The target was a HigA family addiction module antidote protein from Bacteroidota.

Target sequence: MTMFAPAHPGELIKETIEGLREETGNKLTLEEVASGLDISRKTLSAIINQKQGISPEMALKLAKAFNTSPNFWLSTRKL

Starting nanobody binder, numbered sequentially along the chain: DVQLQASGGGSVQAGGSLRLSCVASQNLSDFLYVGWYRQVPGSQRERVALIGILITDYAGSVEGRFTISRDNAKNSIYLQMNNLKPEDSAVYYCRARSGRSYWGQGTQVTVSS

Predicted structure:
Amino acid sequence: MTMFAPAHPGELIKETIEGLREETGNKLTLEEVASGLDISRKTLSAIINQKQGISPEMALKLAKAFNTSPNFWLSTRKL
Amino acid sequence: DVQLQASGGGSVQAGGSLRLSCVASQNLSDFLYVGWYRQVPGSQRERVALIGILITDYAGSVEGRFTISRDNAKNSIYLQMNNLKPEDSAVYYCRARSGRSYWGQGTQVTVSS
Repeated sequence: MTMFAPAHPGELIKETIEGLREETGNKLTLEEVASGLDISRKTLSAIINQKQGISPEMALKLAKAFNTSPNFWLSTRKL
Repeated sequence: DVQLQASGGGSVQAGGSLRLSCVASQNLSDFLYVGWYRQVPGSQRERVALIGILITDYAGSVEGRFTISRDNAKNSIYLQMNNLKPEDSAVYYCRARSGRSYWGQGTQVTVSS
């Protein structure tokens, strides 16, 4: 059975951070991610917990931090 | 489907250098982190280097000798390997992850004394 469910961008961010922490021995904290995105820890937690969507401004910040296109994040926000 | 093509392996004397390349069939900017891993027969595949959000990380055994990089314009991930040692001999695999992981087919590196 092939399961492909569109992921909320917060879920992708959470899973990526958890994976990187597992592989690096917990080198990346949520505070560091928020700082690198130039947002508060509260805002990052709201996005990760799917309490808010991704604005165009946030999509640009995520694209820069993740080395993705901004459209990657804008297209996932509708899911 | 995403395809990764690894190349640049070969045989080299200890102390030598090699540069591995990995070309993705899609925009590399669609992946949230990328890396190089290696495996010798009978062992588990181990992390060599990765690039993720705000972090570039190396296995301790290669730190200072290997450098991972990415070039989104060329859809490529590189591993520059300097001062190679016989214990670096392995099949090297590139990986790209965006929720799901995609792996290259591997490229053999053999370092002789």

All structures and binding effects are model predictions, and experiments might show something different.

## Round 1

L32I changed a binder CDR1 leucine that lay against target L12, T16, F66, F72 and W73. Contact with the target was predicted to weaken, so the starting sequence remained the working design. No reliable binding mode emerged. Isoleucine branches closer to the backbone than leucine and may have fitted this largely hydrophobic site poorly.

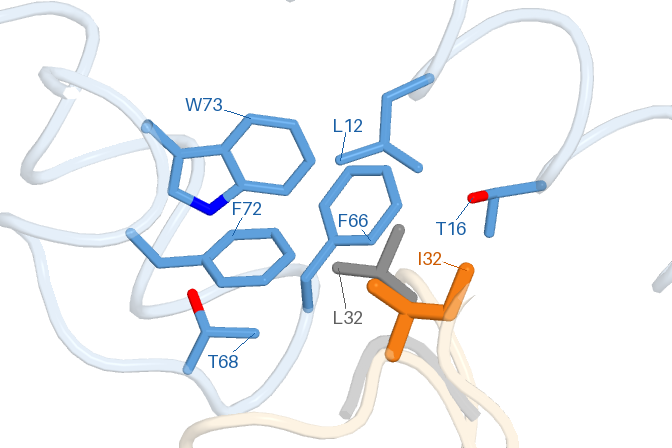
L32I (old side chain gray, new orange) with target L12, T16, F66, F72 and W73 (blue). Only one of the repeated predictions is pictured each time, with dashes for its possible hydrogen bonds; the text follows the consensus of the predictions, so the two can differ.

## Round 2

F31N+I53V+R97K edited each CDR. Binder I53 contacted target L20, A65 and F66, while F31 grazed target F66 and T68, and R97 grazed E15 and G19. With these edits in place, the binder roughly matched the working design in predicted affinity, and they were not adopted. V53 kept target L20 and F66 and exchanged A65 for L28, whereas N31 and K97 made no lasting contact. Valine probably preserved enough hydrophobic packing.

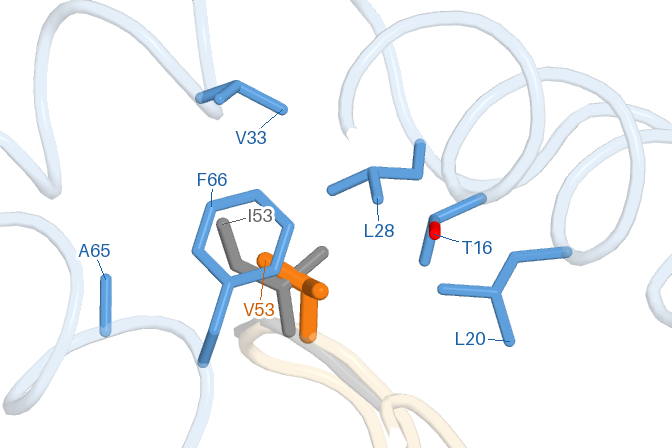
I53V with target L20, L28, A65 and F66.

## Round 3

In S29G+D30S+D57Y, CDR1 residue S29 had touched target T68, and D30 had brushed F72. D57, in CDR2, had rested on target T24 and formed a salt bridge with K27. Predicted binding was impaired, and the edits were discarded. The variant could not be placed with confidence. Losing the charge that paired with K27 was one plausible cause, and a more flexible CDR1 another.

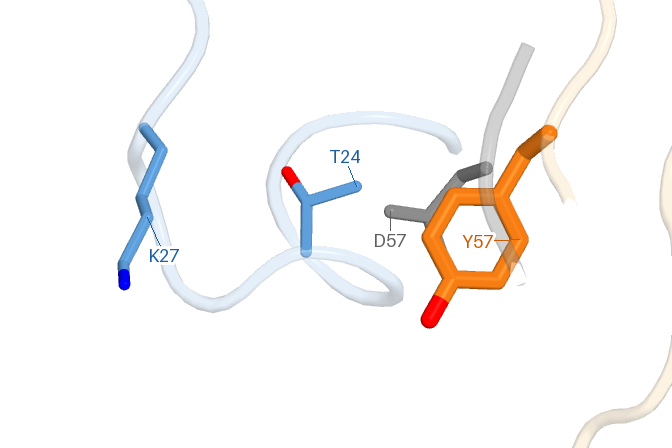
D57Y with target T24 and K27.

## Round 4

D30T+G52F+I53F replaced binder D30, at the edge of target F72, G52, at the edge of L20, and I53, against L20, A65 and F66. Computed affinity was lowered, and the working design stood. The variant's placement was uncertain. Adjacent phenylalanines may have crowded CDR2 against the target.

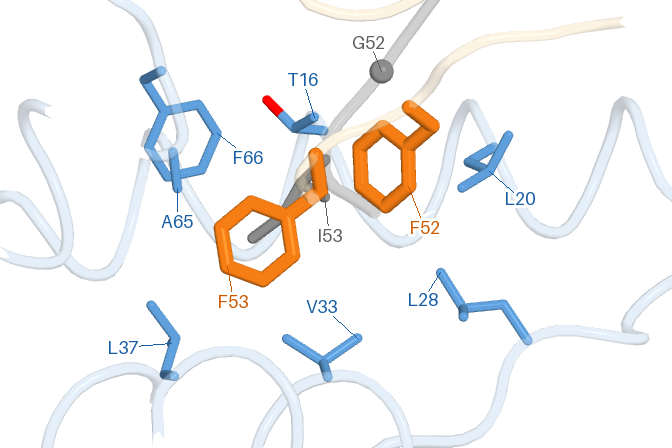
I53F and G52F with target L20, L28, A65 and F66.

## Round 5

L32I+Y33I+L54E combined the earlier edit at binder L32 with changes to Y33, which contacted target L20, and CDR2 residue L54, which contacted V33 and G36. The set destabilized the modelled complex and was dropped. No dependable pose was found. L32I had been unfavorable alone and could have sufficed, although a glutamate on a nonpolar patch may have added a cost.

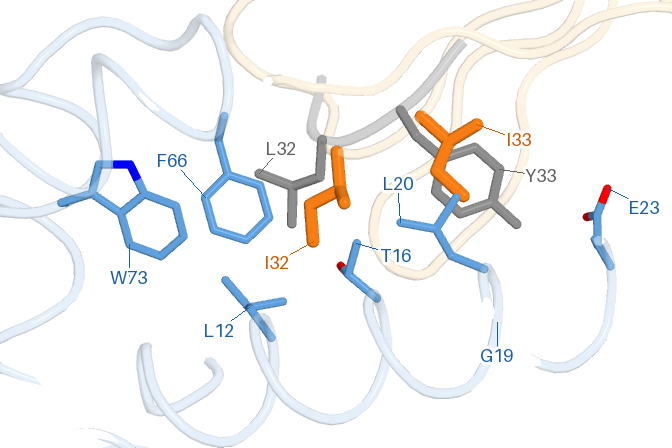
L32I and Y33I, overlaid on the earlier design's pose, with target L12, L20, F66 and W73.

## Round 6

S98I enlarged a CDR3 serine that only skimmed target F72. The variant was expected to keep about the affinity of the working design and was not retained. I98 settled against F72, but binder L50 lost contact with target T24, so the gain and loss may have cancelled.

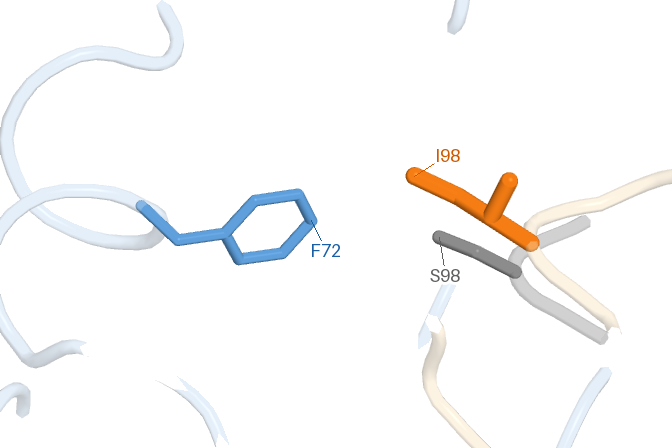
S98I with target F72.

## Round 7

F31I+I53P+R97W returned to binder I53, on target L20, A65 and F66, and to F31 and R97, which lightly touched the F66/T68 and E15/G19 pairs, respectively. Contact with the target was predicted to strengthen, and this variant became the working design.

W97 lay against target L12, E15 and T16, P53 contacted T16, L20 and F66, and I31 remained peripheral. Binder I55 also reached target L28, and framework N72 gained a hydrogen bond to target N67. Tryptophan probably covered more nonpolar surface than arginine, and proline may have stiffened CDR2, but this round could not separate the contributions.

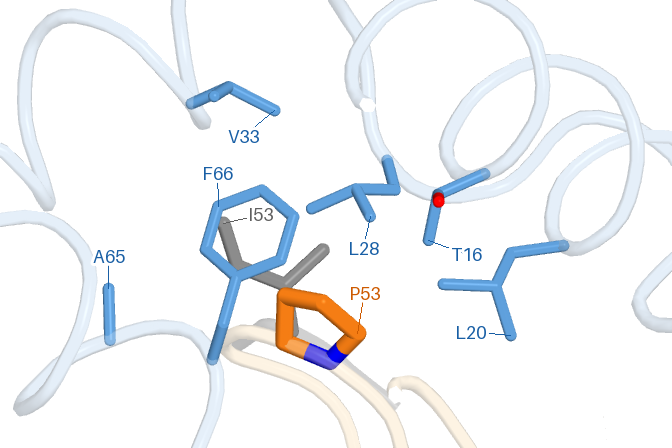
I53P with target T16, L20, A65 and F66.

## Round 8

D30S+R95K changed binder D30, by then resting on target F72, and CDR3 residue R95, which formed a salt bridge with target E23. With both in place, the binder outperformed the working design in the predictions and replaced it. S30 and K95 preserved those contacts, and binder Y33 gained a hydrogen bond to E23. The smaller lysine may have made room for that bond, or a neutral serine may have better suited the F72 ring.

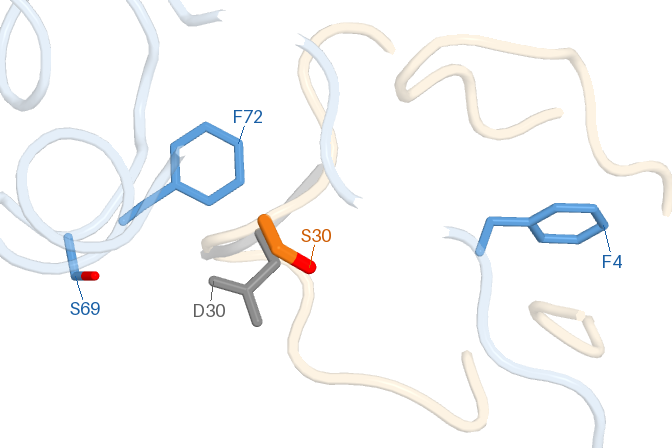
D30S with target F4, S69 and F72.

## Round 9

L50D+P53L+G99T altered CDR2 residues L50, on target L20 and E23, and P53, on T16, L20 and F66, along with CDR3 residue G99, marginally near L12 and E15. Predicted binding was severely impaired, and none was kept. No credible complex was obtained. Aspartate would have put a negative charge beside target E23 and removed hydrophobic cover from L20, although the other edits may also have mattered.

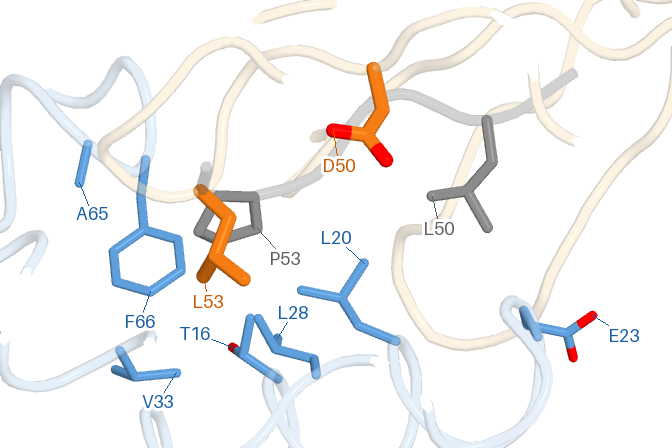
P53L and L50D with target T16, L20, E23 and F66.

## Round 10

S30G+P53I removed the binder serine side chain on target F72 and restored isoleucine where proline met T16, L20 and F66. Relative to the working design, computed affinity fell, and the pair was rejected.

G30 only brushed target M3, T68 and F72, while I53 contacted L20, A65 and F66. Binder L32 gained target F66 but lost F72, L54 lost A65, and I55 lost L20. These shifts suggested that serine, proline or both helped position their loops.

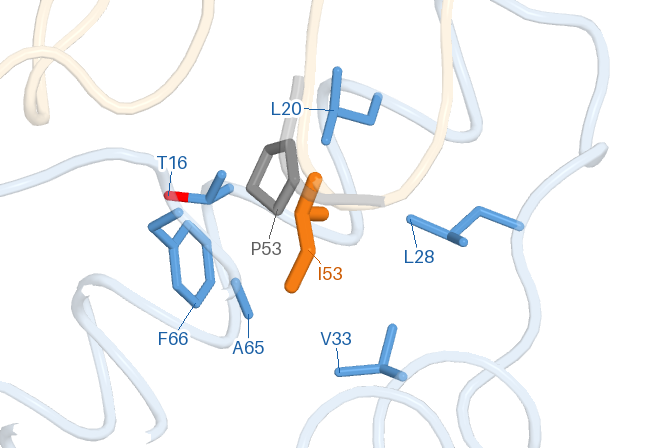
P53I with target T16, L20, A65 and F66.

## Round 11

L54Y replaced the CDR2 leucine lying on target V33, G36 and A65. The edit stabilized the modelled complex and entered the working design.

Y54 contacted target G36, L37 and A65 and formed a hydrogen bond to the G36 backbone. Binder L32 gained contact with target F66, P53 exchanged T16 for A65, and framework R70 gained a hydrogen bond to the backbone of target N67. Tyrosine likely suited this patch because it could both cover nonpolar surface and bond to exposed backbone.

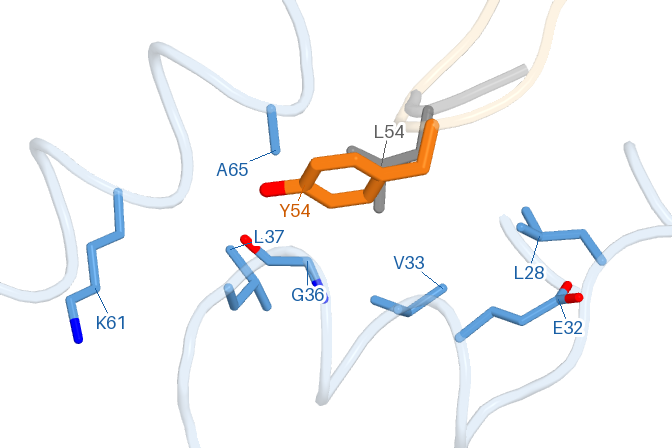
L54Y with target V33, G36, L37 and A65.

## Round 12

D57P replaced the binder aspartate that touched target T24 and paired with K27. The variant was expected to lose much of its affinity and was set aside. Its binding mode was unresolved. Like tyrosine earlier, proline could not form the salt bridge, and it may also have distorted the backbone.

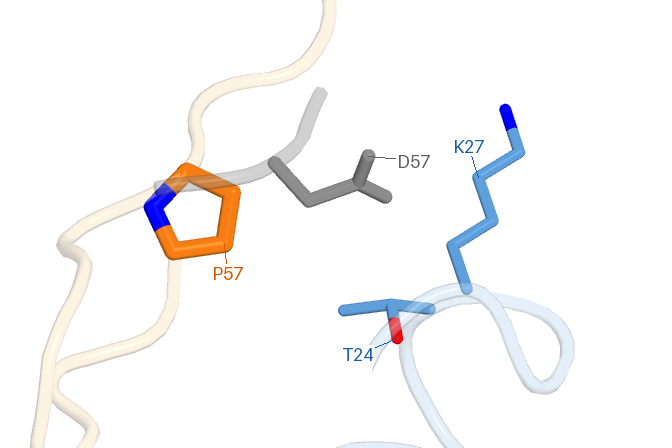
D57P with target T24 and K27.

## Round 13

I31F restored the original CDR1 phenylalanine where isoleucine made only glancing contact with target F66 and T68. Contact with the target was predicted to weaken, so I31 stayed. F31 grazed only F66. Binder S29 lost its packing and backbone hydrogen bond with target S69, and S30 lost F72. Isoleucine therefore seemed to help indirectly, by positioning its neighbors.

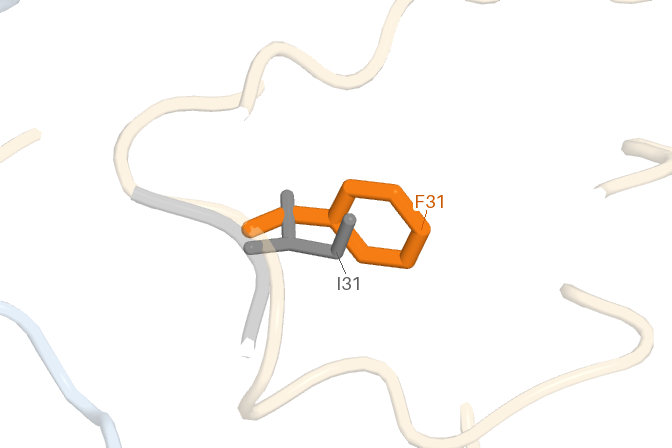
I31F, with no target residue near enough to be drawn.

## Round 14

Y33L+Y54Q+D57I replaced binder Y33, which touched target L20 and hydrogen-bonded to E23, Y54, which bonded to G36 and touched L37 and A65, and D57, the partner of K27. With these edits in place, the binder fell far short of the working design in predicted affinity, and they were discarded. No trustworthy pose emerged. Removing both tyrosines and the salt bridge probably cost too much, although the share of each was unknown.

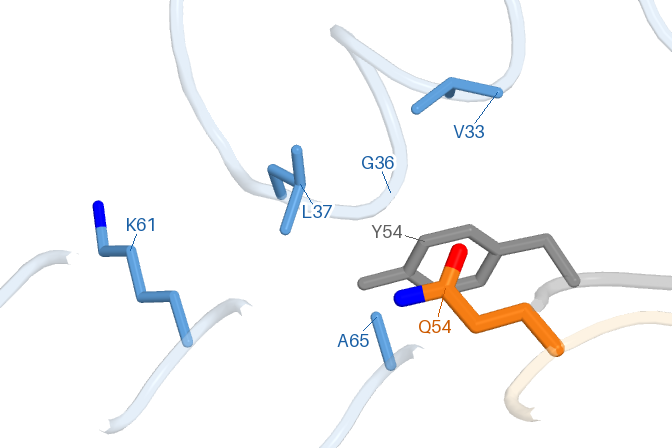
Y54Q, overlaid on the earlier design's pose, with target G36, L37 and A65.

## Round 15

L32F+P53T changed binder L32, amid target L12, T16, F66, F72 and W73, and P53, on L20, A65 and F66. Predicted binding was strongly impaired, and the working design was unchanged.

F32 kept the leucine's contacts and added target T68. T53 hydrogen-bonded to the A65 backbone but left L20. Binder Y33 gained target G19 but lost its bond to E23, L50 lost T24, and R70 lost its bond to the N67 backbone. The larger ring or the polar threonine may have shifted the binder, at a cost exceeding the new contacts.

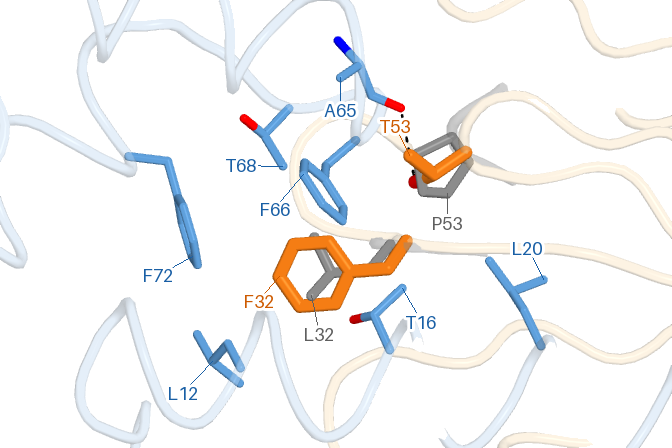
L32F and P53T with target L12, L20, A65, F66, T68 and F72.

## Round 16

L32M+G99M put methionine in place of binder L32, in the same hydrophobic site, and G99, at the fringe of target L12 and E15. Computed affinity dropped sharply, and the pair was not kept. The variant could not be reliably positioned. Methionine may have been another poor match for a site suited to leucine, or position 99 may have lacked room for a side chain.

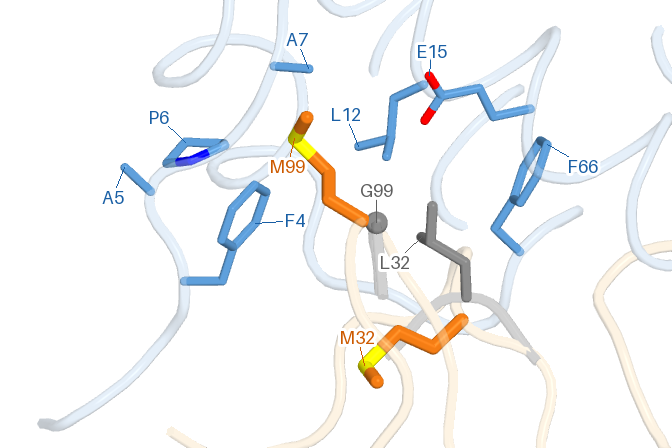
L32M and G99M, overlaid on the earlier design's pose, with target L12, E15 and F66.

## Final design

The best design, from round 11, carried D30S+F31I+I53P+L54Y+R95K+R97W. It was predicted to bind far better than the start, with a confidently modelled interface.

Final sequence: DVQLQASGGGSVQAGGSLRLSCVASQNLSSILYVGWYRQVPGSQRERVALIGPYITDYAGSVEGRFTISRDNAKNSIYLQMNNLKPEDSAVYYCKAWSGRSYWGQGTQVTVSS

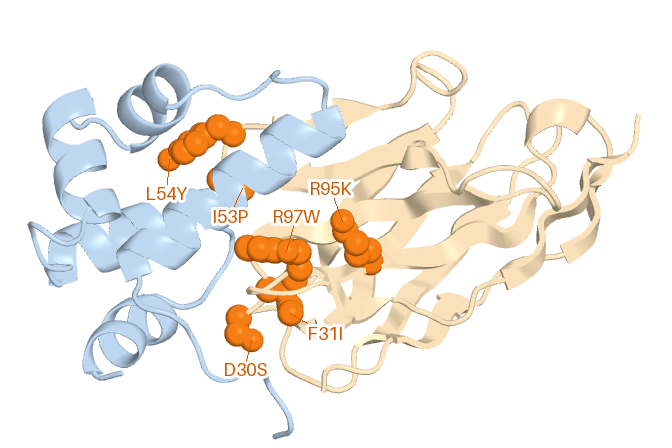
The final complex, with the target pale blue, the binder pale orange and side chains differing from the start as orange spheres.

Against this target, the predictions favored a closely fitted hydrophobic center. Binder position 32 was best as leucine among target L12, T16, F66, F72 and W73, with tryptophan at 97 covering L12, E15 and T16. Around target L20, the preferred design used L50, I55 and a compact nonpolar residue at 53, with proline in the best combination. Tyrosine at 54 supplied packing and a hydrogen bond at target G36.

Polar anchors surrounded this center. Target E23 was met by a positive charge at binder position 95 and hydrogen bonds from Y33, Y37 and R47, and target K27 by aspartate at 57. Framework R70 and N72 bonded to target N67, while isoleucine at 31 appeared to hold binder S29 and S30 against target S69 and F72.

The predictions argued against replacing binder L32 or D57, or restoring phenylalanine at 31. Less certainly, because these edits came in combinations, they disfavored an acid at 50, bulk at 52 or 99, and large or polar side chains at 53. New contacts brought no predicted benefit when established anchors were lost with them.